# Supplementary Note: Point mutations in a nanobody against a RelE/StbE family toxin

An arginine flanked by valines on a helical surface is the most distinctive feature of this site: a positive charge at the edge of a greasy patch. A glutamate and a second arginine lie further along the same face. The target is the RelE/StbE replicon stabilization toxin from Alphaproteobacteria, and the chain shown may be one domain of it. RelE-type toxins are best known for cutting messenger RNA on the ribosome.

The binder is a nanobody, a single antibody domain that usually makes contact through three loops, CDR1 to CDR3. Both chains are numbered sequentially from their first residue, so the binder's numbers do not follow an antibody scheme. All structures and binding outcomes below were computed, not measured.

Target sequence: MKVIFSNVARRGLKRMPVTDRVAIVSKLERFAADGTGDVIKLVGEPRFRLRHGVWRAVFELVDDVYVVRIAHRKDIYR

Starting nanobody sequence: QVQLQESGGGLVQAGGSLRLSCAASGNILGKTTTGWYRQAPGKEREFVAAIYTGGGTDYADSVKGRFTISRDNAKNTVYLQMNSLKPEDTAVYYCASLMNDYWGQGTQVTVSS

This is the structural model for those sequences.
């Protein structure tokens, strides 16, 4: 599986400190490769959430990891 | 197991240039974010630059405009072009994939004034 970022997710990445940005992308890549990581399935929707420190990435799984948005945990709303 | 190997370090005068290379033993560098990190004696290792799988890049503020990271997928190699070098750039430079905790052995860069 590959990791694909929406425009919203790309803007979220740019708001992060660079070291957190590199780390969360690397964690998404690991999840895409072997399914491991701090990931939960969101209740009532076809989406998942990956955690890195205070940051959250929301993504969908179809053929690839499609990252919908990335934000600080205080800002990550539907 | 994938191994990463840096090369291209050396001694250079301030204002000079070096190009570092990071070669991987497996076809991994196009499939993962690859970063350059450096560690000076007595200091913590610090982020320098990263190249993402989609080709986007990021840099530490201290090297923006002077360093350029790039990737050649055919050669399975990532490069760091370092221009306008300063004595404060003196460090051991490591390439890494944080996804798998893969790190090279490091290559020494020494910038004399």
């Amino acid at each position: 599986m590959k990791v694909i970022f929406s425009n919203v997710a790309r803007r979220g990445l740019k708001r992060m400190p660079v070291t957190d940005r590199v780390a969360i992308v690397s964690k998404l890549e690991r999840f895409a490769a072997d399914g491991t990581g701090d990931v939960i399935k969101l209740v009532g929707e076809p989406r998942f959430r990956l955690r890195h420190g205070v940051w959250r990435a929301v993504f969908e799984l179809v053929d690839d990891v499609y990252v919908v948005r990335i934000a600080h945990r205080k800002d990550i709303y539907r | 197991q994938v191994q990463l190997q840096e090369s291209g370090g050396g001694l250079v005068q301030a204002g000079g240039s070096l190009r570092l290379s990071c070669a991987a033993s497996g076809n991994i560098l196009g499939k993962t974010t690859t970063g350059w990190y450096r560690q000076a004696p007595g200091k913590e290792r610090e982020f320098v630059a990263a190249i993402y799988t989609g080709g986007g890049t990021d840099y530490a503020d201290s090297v923006k405009g002077r360093f350029t990271i790039s990737r050649d997928n055919a050669k399975n190699t990532v490069y760091l072009q370092m221009n306008s070098l300063k004595p404060e750039d003196t460090a051991v430079y490591y390439c890494a994939s944080l996804m798998n905790d893969y790190w090279g052995q490091g290559t020494q860069v020494t910038v004399s004034s």

The distinctive arginine is target Arg21. In the starting model, binder Asp58 (CDR2) formed a salt bridge with it and packed against target Val18. Binder Phe47, a framework residue, covered target Val18, Thr19 and Val22. Ala50 and Tyr52, both in CDR2, sat on Val22, with Tyr52 also reaching Val25. Binder Thr33 (CDR1) hydrogen-bonded to target Glu29 through both its backbone and its side chain, and Met99 (CDR3) lay against Glu29 and Arg30.

Each design below was built on the running best at that point and compared with it.

## 1. Tyr52 to Phe with Thr53 to Arg

Both mutations fell in CDR2 of the starting design. Tyr52 packed on target Val22 and Val25, while neighboring Thr53 made only slight contact with Glu29. The pair was predicted to be strongly deleterious, and the starting design remained the running best. The model gave no reliable placement for the new side chains, so no replacement contacts can be described. Phe removes a hydroxyl and Arg adds bulk and charge, but the two effects cannot be separated here.

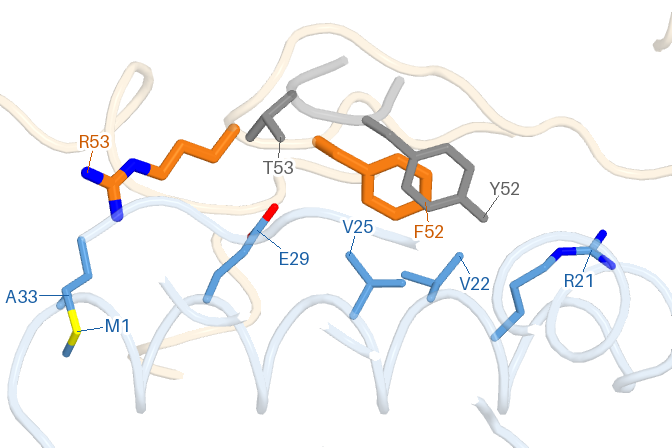
Close-up of Tyr52 to Phe and Thr53 to Arg, with the old side chains in gray, the new ones in orange and target residues Met1, Arg21, Val22, Val25, Glu29 and Ala33 in blue. Each close-up shows one of several predicted models, with close polar atoms joined by dashes; the text counts only contacts that most of the models share.

## 2. Asp101 to Asn

Asp101 sits in CDR3 and had no lasting contact with the target. Replacing it with Asn was predicted to be strongly beneficial, and this design became the running best. Asn101 did not touch the target either. The mutation removes a negative charge at nearly constant size, but the contacts do not show why that should matter so much.

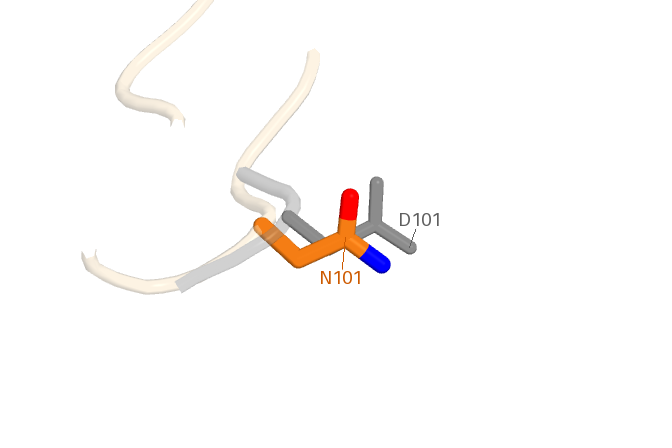
Close-up of Asp101 to Asn, with no target residue close enough to be drawn.

## 3. Met99 to Lys

In CDR3, Met99 packed against target Glu29 and Arg30. With Lys in its place, the design was predicted to bind far more weakly, and the running best was unchanged. Lys99 nonetheless lay against the same two residues. The contacts therefore leave the size of the loss unexplained.

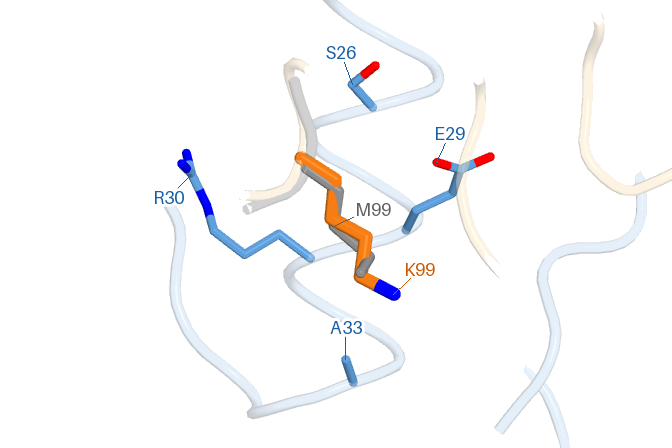
Close-up of Met99 to Lys near target residues Ser26, Glu29, Arg30 and Ala33.

## 4. Asp58 to Glu

Asp58 packed on target Val18 and Arg21 and held a salt bridge with Arg21. Glu keeps the negative charge on a side chain one carbon longer. The mutation was predicted to be deleterious, and the running best stood. Glu58 preserved the salt bridge and the packing, and even gained contact with Val22. Charge alone was evidently not enough in the model; the extra length may fit less well.

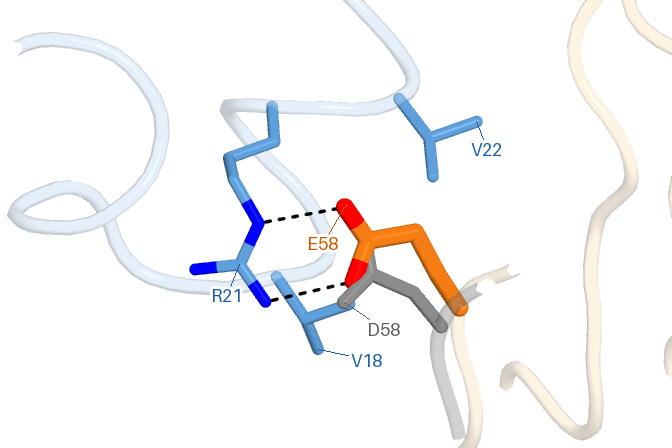
Close-up of Asp58 to Glu near target residues Val18, Arg21 and Val22.

## 5. Thr53 to Ile with Met99 to Lys

This design paired a CDR2 mutation with a CDR3 one. Thr53 made marginal contact with target Glu29, and Met99 packed on Glu29 and Arg30. Together the changes were predicted to be strongly deleterious, so the running best was retained. Ile53 now packed on Glu29, while Lys99 kept both of its neighbors and added a backbone hydrogen bond to Arg30. Lys99 alone had fared similarly on this same background, so the result says little about Ile53.

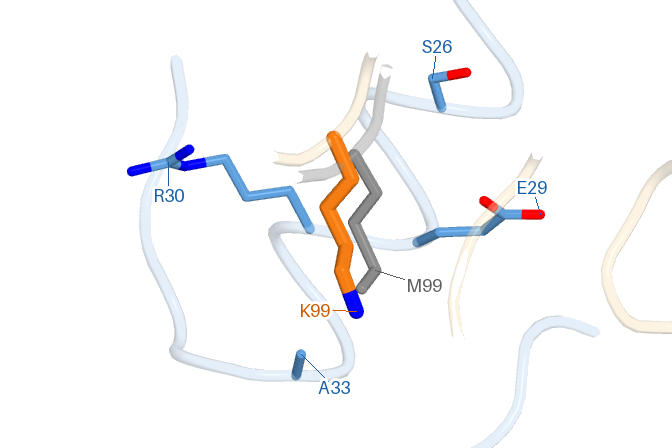
Close-up of Met99 to Lys near target residues Ser26, Glu29, Arg30 and Ala33.

## 6. Asp58 to Arg

Here the acidic partner of target Arg21, which also packed on Val18, was exchanged for a basic residue. The design was predicted to bind far more weakly and was not carried forward. Its binding pose could not be modelled with confidence. Like charges repel, so placing Arg opposite Arg21 probably removed an attraction and added a clash of charge.

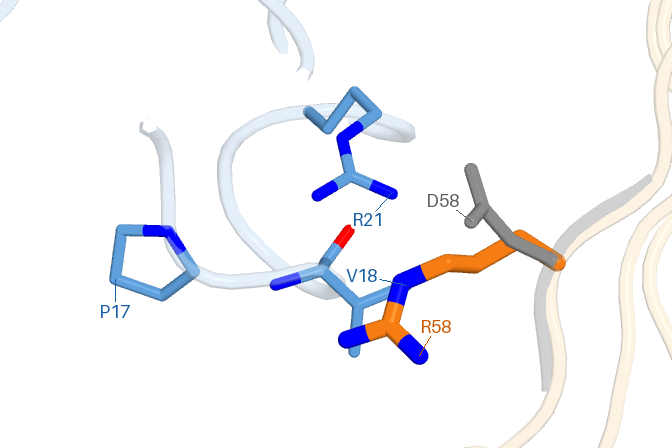
Close-up of Asp58 to Arg, laid onto the earlier design's pose, near target residues Pro17, Val18 and Arg21.

## 7. Thr32 to His with Thr33 to Val

These adjacent CDR1 residues both faced target Glu29. Thr32 made minimal contact, whereas Thr33 hydrogen-bonded to Glu29 through backbone and side chain. A strongly deleterious effect was predicted for the pair, leaving the running best in place. No dependable pose emerged. Val cannot supply a side-chain hydrogen bond, which may have contributed, but the share owed to His32 is unknown.

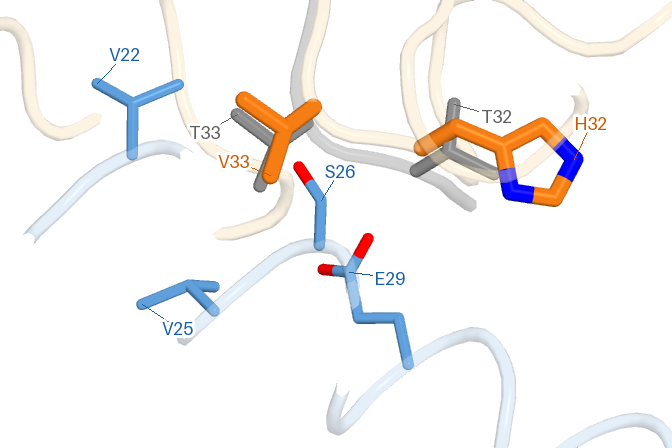
Close-up of Thr32 to His and Thr33 to Val near target residues Val22, Val25, Ser26 and Glu29.

## 8. Thr33 to Tyr with Asp58 to Gln

One mutation replaced the CDR1 residue hydrogen-bonded to target Glu29; the other replaced the CDR2 acid that bridged to Arg21 and packed on Val18. The combination was predicted to be strongly deleterious, and the running best did not change. The model was too uncertain to assign new contacts. Gln is neutral and cannot form a salt bridge, while Tyr is much bulkier than Thr; either could have done harm.

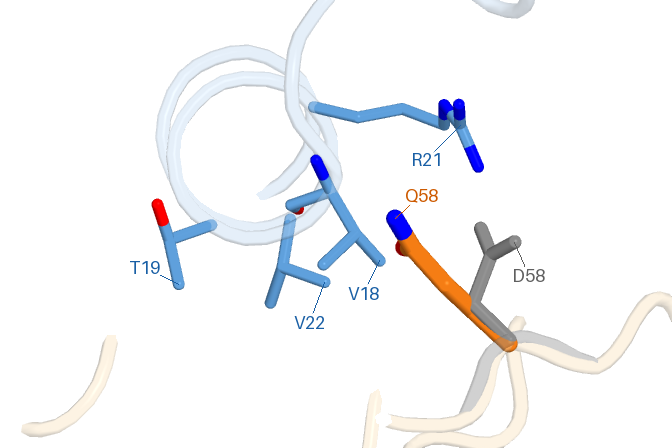
Close-up of Asp58 to Gln, laid onto the earlier design's pose, near target residues Val18, Thr19, Arg21 and Val22.

## 9. Thr32 to Ala with Gly54 to Glu

Thr32 in CDR1 only grazed target Glu29, and Gly54 in CDR2 had no steady contact. The pair was predicted to be beneficial, and the design became the running best, now carrying Ala32, Glu54 and Asn101. Ala32 still only skimmed Glu29, and Glu54 found no steady partner. The contacts do not account for the gain, nor do they show which mutation produced it.

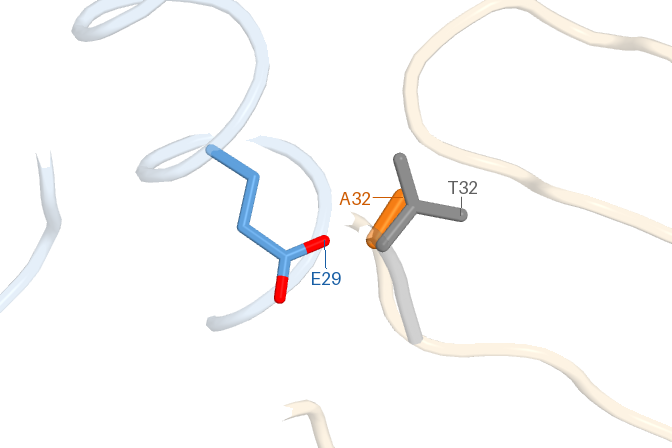
Close-up of Thr32 to Ala near target residue Glu29.

## 10. Tyr52 to Val with Asp58 to Thr

Two CDR2 contacts changed at once: Tyr52, which packed on target Val22 and Val25, and Asp58, which packed on Val18 and Arg21 and bridged to the latter. The design was predicted to bind far more weakly, so the running best was kept. Its pose was unresolved. Val offers less surface than Tyr, and Thr has no charge to pair with Arg21, so both losses may have counted.

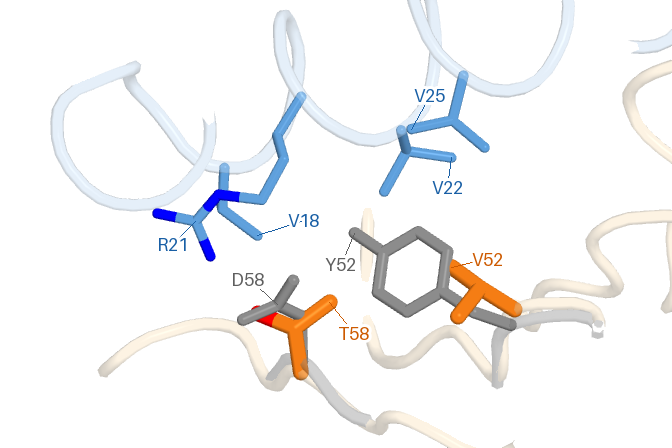
Close-up of Tyr52 to Val and Asp58 to Thr, laid onto the earlier design's pose, near target residues Val18, Arg21, Val22 and Val25.

## 11. Met99 to Lys

The CDR3 mutation was tested again, now beside Ala32 and Glu54. Met99 still packed on target Glu29 and Arg30. This time the change was predicted to be neutral, and the running best kept its Met. Lys99 touched the same pair of residues. The effect of Lys99 thus depended on the rest of the binder, in a way the contacts do not reveal.

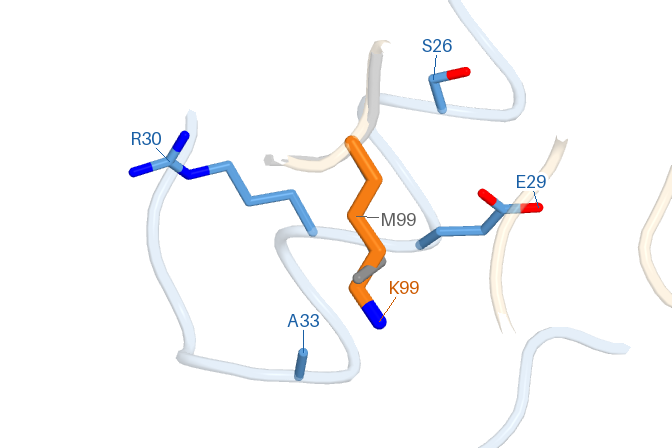
Close-up of Met99 to Lys near target residues Ser26, Glu29, Arg30 and Ala33.

## 12. Thr53 to Ile

Thr53 in CDR2 had only a faint contact with target Glu29. Changing it to Ile alone was predicted to be beneficial, and the design became the running best. Ile53 packed properly on Glu29. The likely reason is its larger, greasier side chain, which can cover more of the neighboring surface.

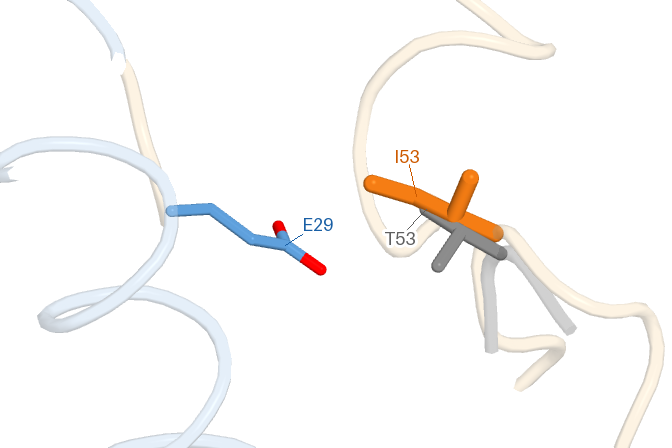
Close-up of Thr53 to Ile near target residue Glu29.

## 13. Leu98 to Tyr

Leu98 in CDR3 lightly touched target Val22, Ala23 and Ser26. The Tyr variant was predicted to be strongly deleterious, and the running best held. Tyr98 packed on Arg30, but elsewhere Asp58 lost its packing on Arg21, and Met99 lost its packing on both Glu29 and Arg30. The bulkier ring probably displaced neighboring contacts worth more than the one it gained.

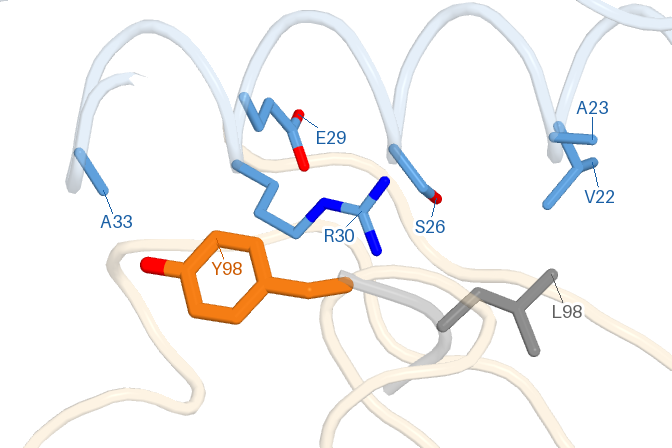
Close-up of Leu98 to Tyr near target residues Val22, Ala23, Ser26, Glu29, Arg30 and Ala33.

## 14. Tyr59 to Gly

Tyr59 follows Asp58 in the sequence but had no steady contact with the target. Its replacement by Gly was predicted to be neutral, and the running best was unaltered. Gly59 made no steady contact either, which is consistent with a position that contributes little directly.

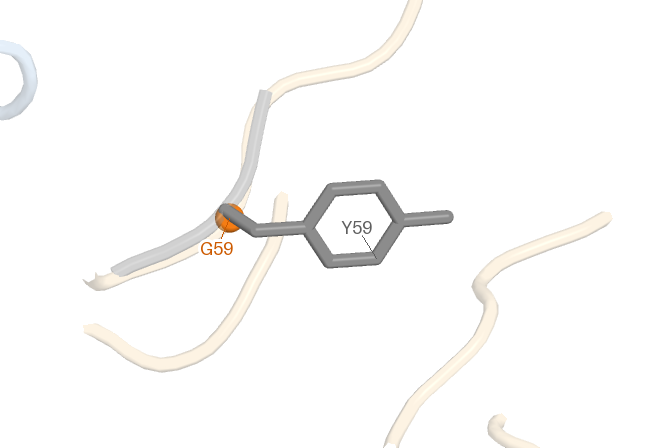
Close-up of Tyr59 to Gly, with no target residue close enough to be drawn.

## 15. Thr33 to Val

This design tested Val33 by itself. Thr33 made two hydrogen bonds to target Glu29, one from its backbone and one from its side chain. The mutation was predicted to be deleterious, and the running best was retained. Val33 kept the backbone bond and packed on Val22, Ser26 and Glu29, but the side-chain bond was gone. Added greasy contact apparently did not make up for the lost polar one.

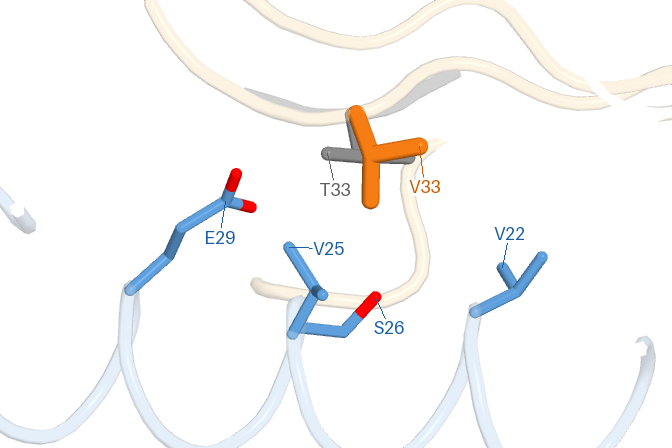
Close-up of Thr33 to Val near target residues Val22, Val25, Ser26 and Glu29.

## 16. Tyr59 to Gly with Met99 to Lys

Tyr59 had no steady target contact. Met99 packed on target Glu29 and Arg30 and, in this running best, also made a backbone hydrogen bond to Arg30. The double mutation was predicted to be neutral, and the running best was kept. Gly59 remained clear of the target, while Lys99 kept the packing without the backbone bond. Losing that bond carried no visible predicted cost.

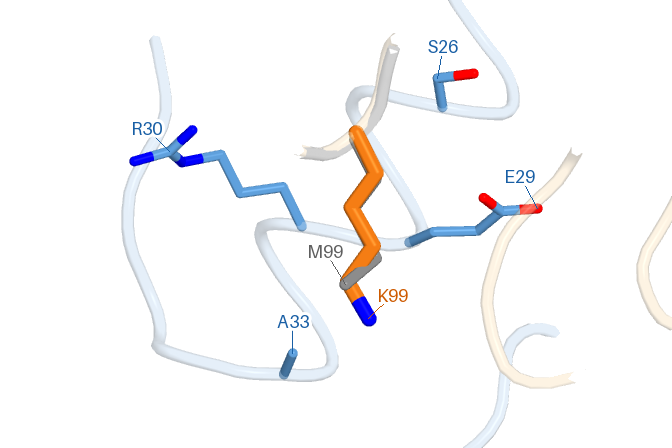
Close-up of Met99 to Lys near target residues Ser26, Glu29, Arg30 and Ala33.

## 17. Thr33 to Lys with Tyr52 to Trp

Thr33 supplied the paired hydrogen bonds to target Glu29, and Tyr52 packed on Val22 and Val25. Changing both was predicted to be strongly deleterious, and the running best stayed in place. The new side chains could not be positioned with confidence. Both are larger than the originals, so crowding is possible, though neither can be blamed individually.

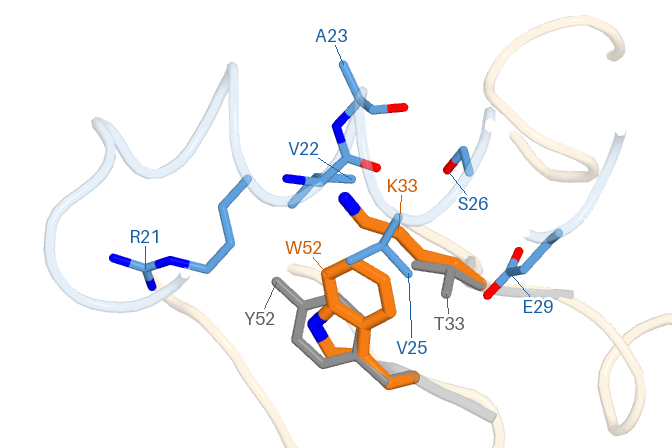
Close-up of Thr33 to Lys and Tyr52 to Trp, laid onto the earlier design's pose, near target residues Arg21, Val22, Ala23, Val25, Ser26 and Glu29.

## 18. Glu54 to Asp with Asp58 to Thr

In the running best, Glu54 brushed target Arg10, while Asp58 packed on Val18 and Arg21 and bridged to Arg21. The two mutations together were predicted to be strongly deleterious and were not carried forward. Asp54 formed a salt bridge with Arg10. Thr58 kept Val18 but had only a hydrogen bond to Arg21, and Tyr52 lost its packing on Val22. The new salt bridge evidently did not compensate for these losses.

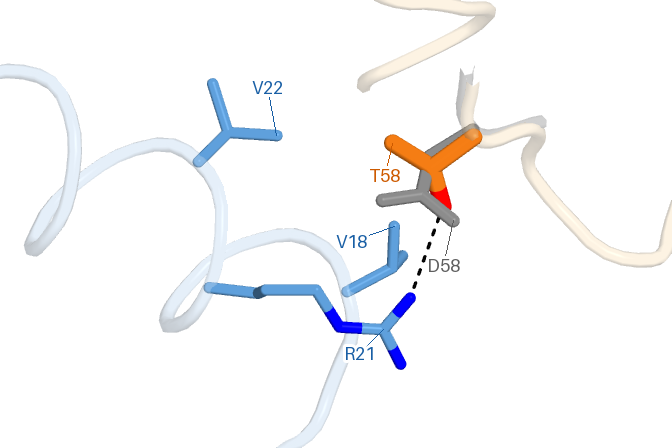
Close-up of Asp58 to Thr near target residues Val18, Arg21 and Val22.

## 19. Gly30 to Ser

Gly30 in CDR1 had no steady contact with the target. The mutation to Ser was predicted to be neutral, so the running best was again unchanged. Ser30 also made no steady contact, in keeping with a small change away from the interface.

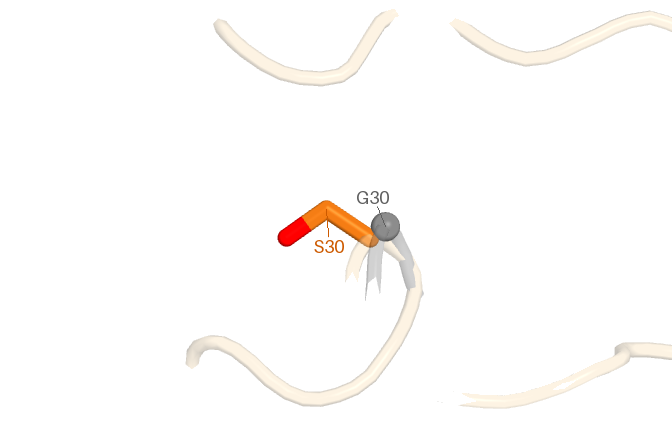
Close-up of Gly30 to Ser, with no target residue close enough to be drawn.

## The final design

The overall best was the design reached with Thr53 to Ile, which also carried Thr32 to Ala, Gly54 to Glu and Asp101 to Asn. It was predicted to bind far more tightly than the starting nanobody, with a confidently modelled interface.

Final nanobody sequence: QVQLQESGGGLVQAGGSLRLSCAASGNILGKATTGWYRQAPGKEREFVAAIYIEGGTDYADSVKGRFTISRDNAKNTVYLQMNSLKPEDTAVYYCASLMNNYWGQGTQVTVSS

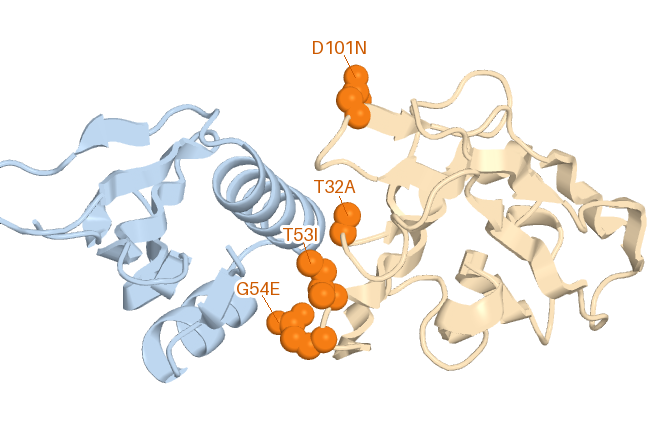
The whole final complex, with the target in pale blue, the binder in pale orange and the side chains that differ from the start as orange spheres.

## What this target wants from a binder

The predictions favored a short acidic side chain opposite target Arg21. Asp58 filled that role, and every replacement tried did worse: Glu and Arg on their own, Gln and Thr only alongside other mutations. Opposite target Glu29, they favored a small side chain able to hydrogen-bond, as Thr33 did. Val33 alone was unfavorable, while Tyr33 and Lys33 failed only in company.

The valine patch was covered by Phe47, Ala50 and Tyr52. The first two were never varied. Replacements of Tyr52 always came with a second mutation, so keeping this aromatic residue is prudent rather than proven. Beside them, a greasy residue at position 53 was favored: Ile53 gained packing on Glu29 and was predicted to help when tested alone.

In CDR3, the predictions disfavored a bulky Tyr at position 98. Position 99 accepted Met throughout, whereas Lys ranged from strongly unfavorable to neutral depending on the background. Asn101 was strongly favored without touching the target, a reminder that contacts do not explain everything. Ala32 and Glu54 helped as a pair, with their separate contributions unresolved. Positions 30 and 59 tolerated the changes tried and offer room for variation, while the pairings with Arg21 and Glu29 are best left intact.